The target is a DUF1508 domain-containing protein from a Gemmatimonadota bacterium, or possibly one domain of it. The binding site spans strands and neighbouring loops, mixing hydrophobic side chains with several arginines and an aspartate. The binder is a nanobody, numbered sequentially along its chain.

Target sequence: MNPVAYKGFAITPRTFQIHGSGRWTLDLLIGRNRRLRAFSGPNTYSTQEAAIIGCCEFGRRIIDGQVQHYPVDDLP

Starting nanobody: QVQLVESGGGLVQAGGSLRLSCAASGFTFGILGAYWYRQAPGKEREWVAAILWDSGRTRYADSVKGRFTISRDNAKNTVYLQMNSLKPEDTAVYYCNVLIAVSLDTAEDYWGQGTQVTVSA

Predicted structure:
């Protein structure tokens, strides 16, 4: 999956499909200054395309400090 | 070279417990996350559990929630799957999958060879 640039960070979706339900997970990498971290969220999506969009949106919210369990000061 | 060593599988009666282990070695950077998958004969491989390495956040497939627990030991680079209240439907080859940073900018998925879990009625 191709990374998306945002405020000097790279957001890389890493969604995978859940067997049985067929739904796609909210999983992503965020990288900056040559350091990667993995993140996940509670949402699932009906298609891979929706999950990729969701990963990018969630990644932007993490970078903006809008997600309570992922403080921005832990990012590179 | 990255190596994953899986252990802990075997034969158990329904209602029993097993603990799987997967030890990772041979890398310079760090583990980002770890996952357990399983594949029953004639079926597609399915995701079972996930753990993010830094936060320790866990997630589970609905079929195993409340019965299986994923955990990790950061110092030993090892991920575990504690499987309780086992059912014949849990019979499968279990694979660990570990996401490892292989450079400052890239990560790769590595897979174990699999360990058989057989649950008899």
């Amino acid at each position: 999956m191709n990374p998306v640039a945002y405020k000097g960070f790279a957001i890389t979706p890493r969604t995978f499909q859940i067997h049985g339900s067929g739904r796609w997970t909210l999983d992503l990498l965020i990288g900056r200054n040559r350091r990667l971290r993995a993140f996940s969220g509670p949402n699932t999506y009906s298609t891979q395309e929706a999950a990729i969009i969701g990963c990018c949106e969630f990644g932007r919210r993490i970078i903006d400090g809008q997600v309570q369990h992922y403080p921005v000061d832990d990012l590179p | 070279q990255v190596q994953l060593v899986e252990s802990g599988g075997g034969l158990v009666q329904a209602g029993g417990s097993l603990r799987l282990s997967c030890a990772a070695s041979g890398f310079t950077f760090g583990i980002l996350g770890a996952y357990w998958y399983r594949q029953a004969p004639g079926k597609e491989r399915e995701w079972v559990a996930a753990i993010l390495w830094d936060s320790g956040r866990t997630r589970y497939a609905d079929s195993v929630k409340g019965r299986f627990t994923i955990s990790r030991d950061n110092a030993k680079n090892t991920v575990y799957l504690q499987m309780n209240s086992l059912k014949p439907e849990d019979t499968a080859v279990y694979y660990c999958n570990v996401l490892i940073a292989v450079s400052l900018d890239t990560a790769e998925d590595y897979w174990g060879q699999g360990t058989q879990v057989t649950v008899s009625a």

All structures are models, and computation, not experiment, decides whether a swap strengthens binding, weakens it or leaves it alone.

At the start, the binder's framework residues E46 and W47 meet the target loop carrying F16, I18 and H19. CDR1 touches target L36, CDR2 covers target A38 to S40, and CDR3 reaches target R14 and R34. Each variant carries one swap in the binder and is compared with the parent sequence, the best design up to that point.

What does swapping L to F at position 99, in CDR3, do?

Result: The swap is predicted to be very harmful. L99 rests against target R14, which also forms a salt bridge with binder D109. With F99, the complex cannot be modelled reliably. A rigid ring may be too bulky for this spot.

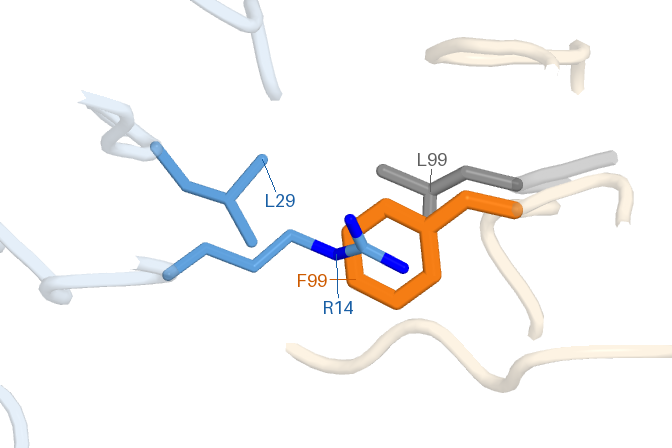
L to F at position 99 near target R14 and L29, with the old side chain gray, the new one orange and target residues blue. Each close-up shows one of several predicted models, with close polar atoms joined by dashes; a bond that most other predictions lack is treated as absent in the text.

How does Y in place of L at position 32, in CDR1, fare?

Result: The modelled interface deteriorates sharply. L32 makes a hydrophobic contact with target L36, whereas the Y32 variant finds no dependable binding position. Tyrosine's size or its polar hydroxyl could spoil the fit between leucines.

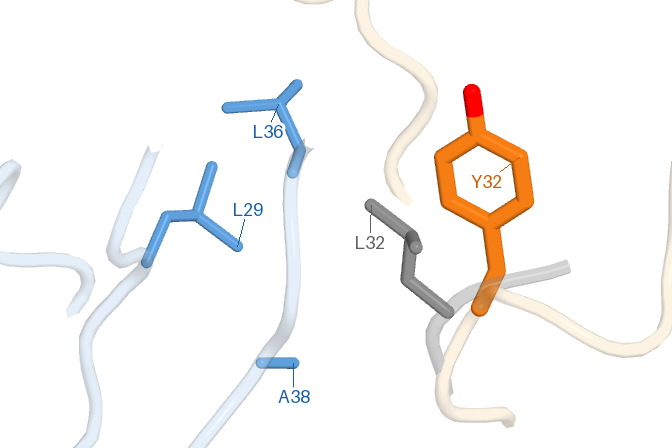
L to Y at position 32, overlaid on the parent's pose, with target L29, L36 and A38.

What follows from L to N at position 52, in CDR2?

Result: This is predicted to be harmless, without being a gain. L52 lies across target A38, F39 and S40, while N52 instead hydrogen-bonds to the backbone of A38. The new bond may offset the lost hydrophobic contact. The parent keeps L52.

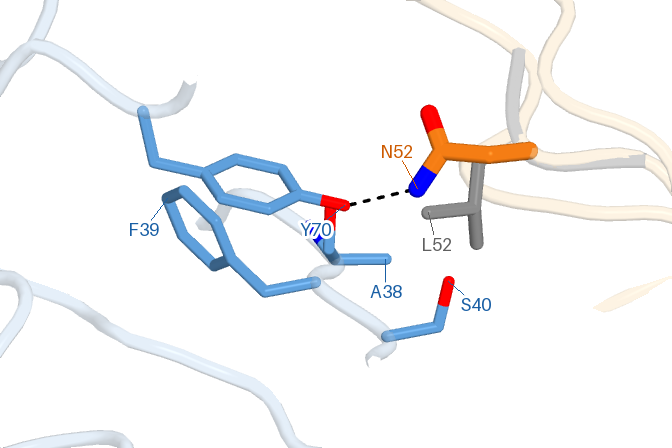
L to N at position 52, with target A38, F39, S40 and Y70.

And R to Y at position 57, also in CDR2?

Result: The modelled interface improves. R57 leans on target H69 and Y70 and hydrogen-bonds to Y70. Y57 settles against target S40 instead, and binder R59 gains a hydrogen bond to that serine. A flat ring may suit the exposed surface around this small residue. Y57 enters the parent sequence.

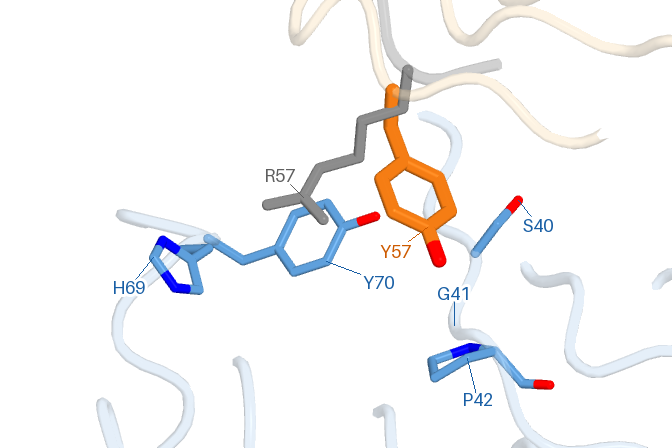
R to Y at position 57, with target S40, G41, P42, H69 and Y70.

What happens with R to K at position 59, in CDR2?

Result: The swap is predicted to be helpful. Both residues form a salt bridge with target D27 and a hydrogen bond to target S40, though only arginine also presses against S40. Lysine's smaller charged tip may fit more easily, but the contacts do not establish why it does better. K59 is carried forward.

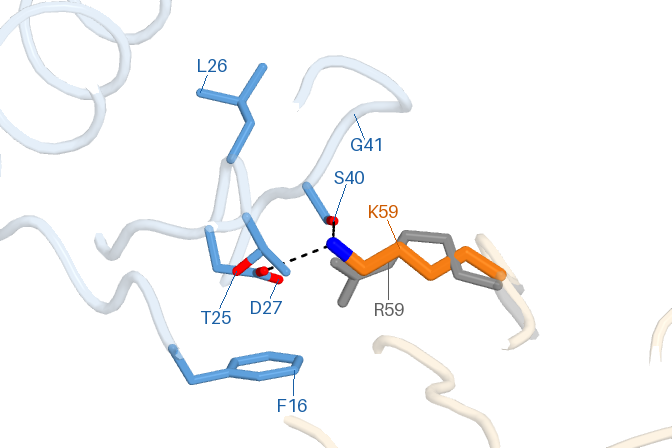
R to K at position 59, with target residues including D27 and S40.

How does L to M at position 52 compare?

Result: The modelled interface improves. M52 covers the same target residues as leucine, A38, F39 and S40, and binder S55 now touches target Y70. Unbranched, flexible methionine may follow the strand more closely and let CDR2 settle. The parent sequence now carries M52, Y57 and K59.

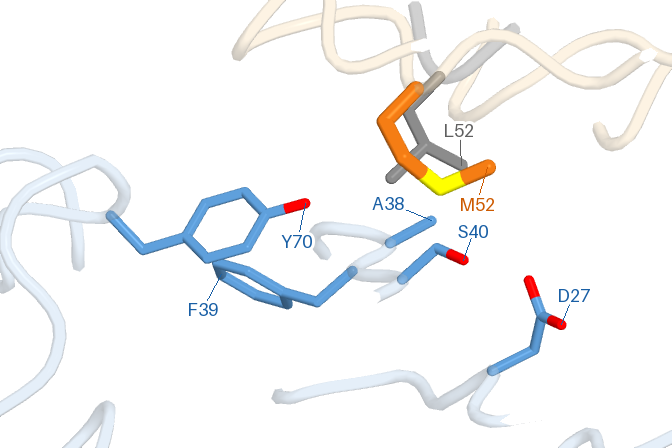
L to M at position 52, with target D27, A38, F39, S40 and Y70.

What is the effect of L to V at position 104, in CDR3?

Result: The modelled interface holds steady. Valine touches target R34 just as leucine does, so the extra reach of leucine seems unnecessary. The parent retains L104.

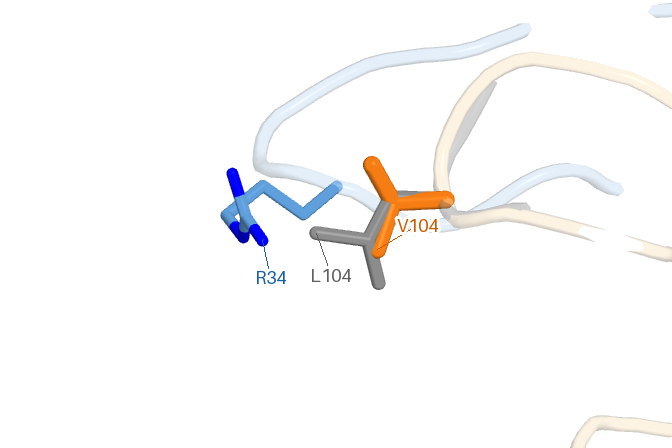
L to V at position 104, with target R34.

What about Y to K at position 57?

Result: This is predicted to be strongly harmful. In the current parent, Y57 lies over target S40 and G41. K57 contacts target Y70 instead, and binder S55 loses its own contact with Y70. A slender, charged chain probably cannot replace the ring's broad face.

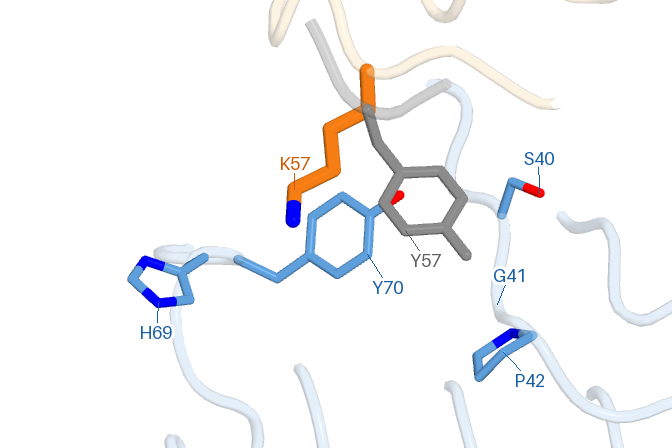
Y to K at position 57, with target S40, G41, P42, H69 and Y70.

What comes of D to T at position 105, in CDR3?

Result: The swap is predicted to be harmless, with no advantage. D105 touches target R34 in the starting design, but in this parent it only grazes target L36, as does T105. So marginal a contact probably asks little of the side chain. D105 stays.

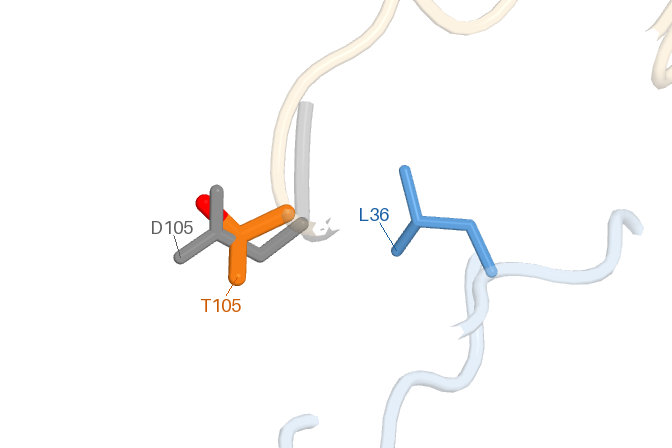
D to T at position 105, with target L36.

How does the design respond to L to K at position 32?

Result: The modelled interface deteriorates badly. Leucine's contact with target L36 gives way to a complex too uncertain to interpret. Lysine brings a charge to a hydrophobic contact on an arginine-rich strand. Together with the tyrosine variant, this suggests a need for a compact, nonpolar side chain.

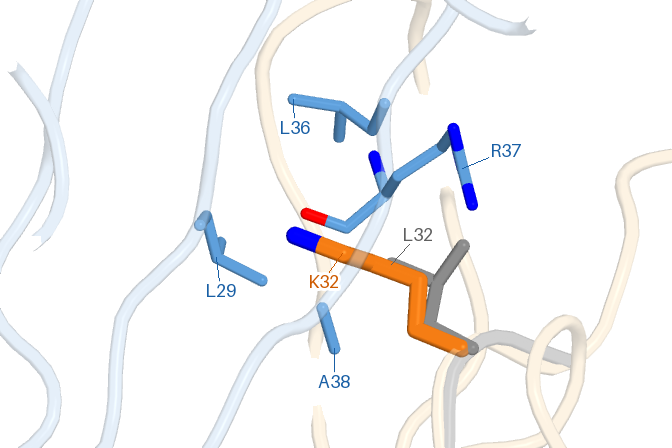
L to K at position 32, overlaid on the parent's pose, with target L29, L36, R37 and A38.

What does Y to W at position 57 bring?

Result: The modelled interface is about as good as before. W57 keeps tyrosine's contacts with target S40 and G41, extends to P42 and H69, and hydrogen-bonds to H69. Either ring appears to serve, and the additional contacts bring no clear predicted benefit. The parent keeps Y57.

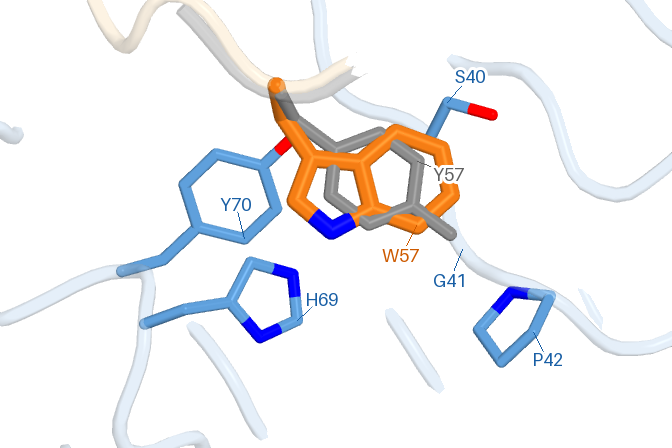
Y to W at position 57, with target S40, G41, P42, H69 and Y70.

And L to E at position 104?

Result: The swap is predicted to be harmless, but no more than that. E104 preserves leucine's contact with target R34 and adds a salt bridge to it. The cost of stripping water from the charges may cancel their attraction. L104 remains.

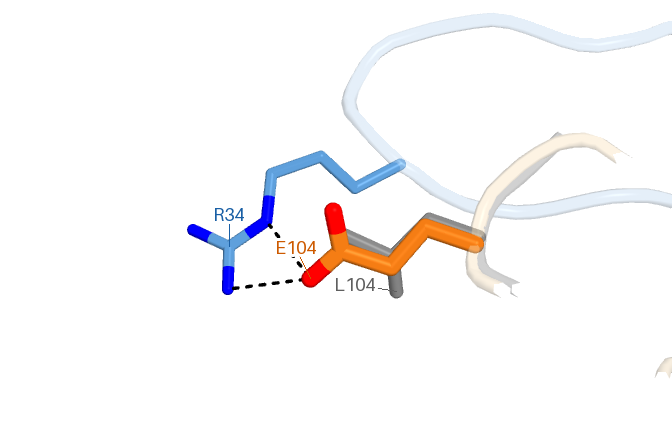
L to E at position 104, with target R34.

What happens when Y to R at position 57 restores the starting residue?

Result: The modelled interface deteriorates greatly. R57 gives up tyrosine's contacts with target S40 and G41 and turns to target Y70, as lysine does. The preference for a ring thus persists with M52 and K59 in place.

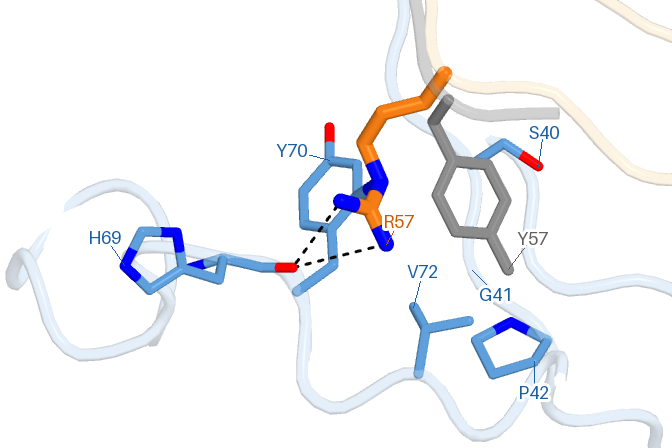
Y to R at position 57, with target residues including S40, G41 and Y70.

How does Y to I at position 57 turn out?

Result: It is predicted to be very harmful. I57 also leaves target S40 and G41 for Y70. Binder D54 loses a salt bridge with target R35, and binder S55 no longer touches Y70. A new hydrogen bond from binder E46 to target H19, and added contact between binder K59 and S40, do not compensate. Since isoleucine is uncharged, positive charge alone cannot explain the losses at this position; aromatic shape is the likelier requirement.

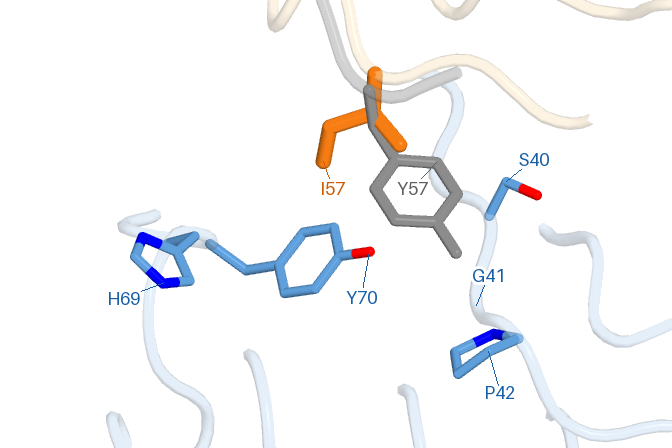
Y to I at position 57, with target S40, G41, P42, H69 and Y70.

What is the outcome of K to A at position 59?

Result: The swap is predicted to be harmful. Alanine makes no lasting contact with the target, so lysine's salt bridge to D27 and hydrogen bond to S40 disappear. Binder D54 also loses its bridge to target R35, while binder Y57 picks up target Y70. Lysine's polar contacts probably help to position CDR2. K59 is retained.

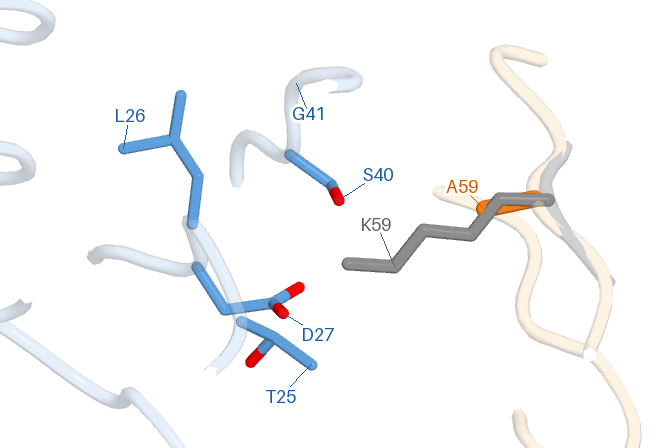
K to A at position 59, with target residues including D27 and S40.

What does A to R at position 107, in CDR3, do?

Result: The modelled interface deteriorates severely. A107 only brushes target L29 and L36, yet with arginine no trustworthy arrangement of the complex emerges. A long, charged side chain may crowd these leucines or be repelled by nearby target arginines. Light contact need not mean spare room, and A107 stays.

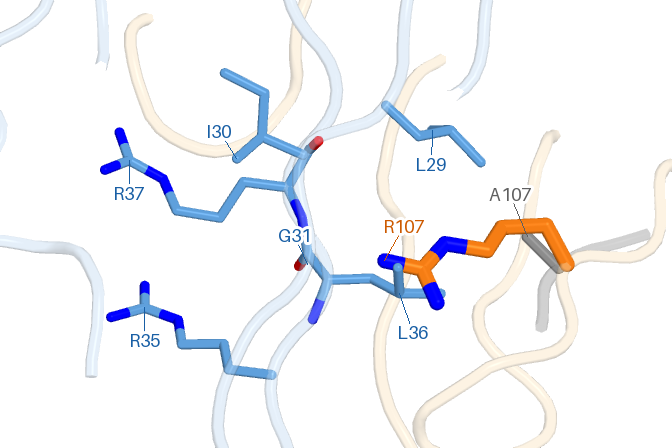
A to R at position 107, overlaid on the parent's pose, with target residues including L29, R35, L36 and R37.

How does K to W at position 59 fare?

Result: This is predicted to be highly harmful. K59 bonds to target D27 and S40, whereas the W59 variant cannot be placed on the target with any certainty. Tryptophan removes the positive charge, as alanine does, and its added bulk may explain the greater damage.

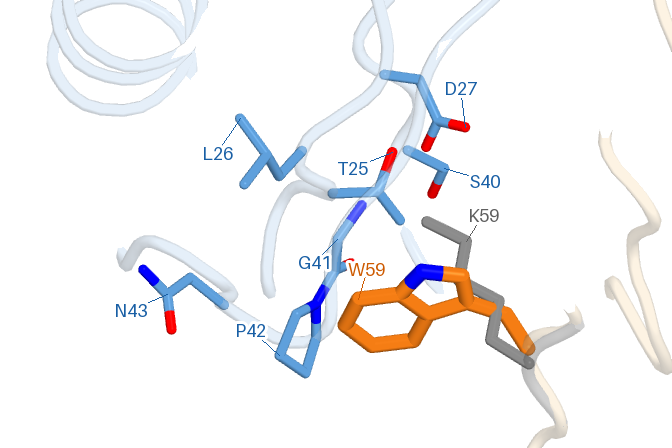
K to W at position 59, overlaid on the parent's pose, with target residues including D27 and S40.

The best design overall combines three CDR2 swaps: L to M at position 52, R to Y at position 57 and R to K at position 59. Its modelled interface is much better than the starting one and is predicted with confidence.

Final nanobody: QVQLVESGGGLVQAGGSLRLSCAASGFTFGILGAYWYRQAPGKEREWVAAIMWDSGYTKYADSVKGRFTISRDNAKNTVYLQMNSLKPEDTAVYYCNVLIAVSLDTAEDYWGQGTQVTVSA

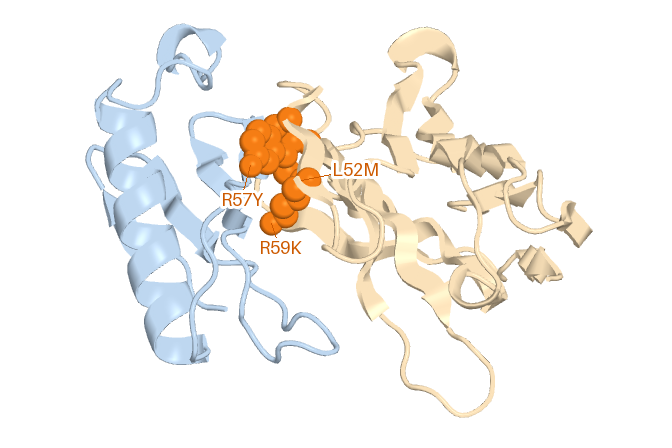
The whole final complex, with the target pale blue, the binder pale orange and side chains that differ from the start as orange spheres.

For this target, the predictions favor a CDR2 fitted closely to the stretch from A38 to G41. Binder position 57 needs an aromatic ring, Y or W, over target S40 and G41. Position 59 needs a positive charge for target D27, with K preferred to R. Position 52 does best with flexible M along target A38 to S40.

Elsewhere, the predictions favor keeping binder L32 against target L36, L99 against target R14, and a small residue at 107. Positions 104 and 105 tolerate the swaps tried. The final model also has salt bridges from binder D54 to target R35 and R37 and from binder D109 to target R14, with binder W47 against target F16 and I18, though these binder positions remain untested. The choices to avoid are Y or K at 32, K, R or I at 57, A or W at 59, F at 99 and R at 107.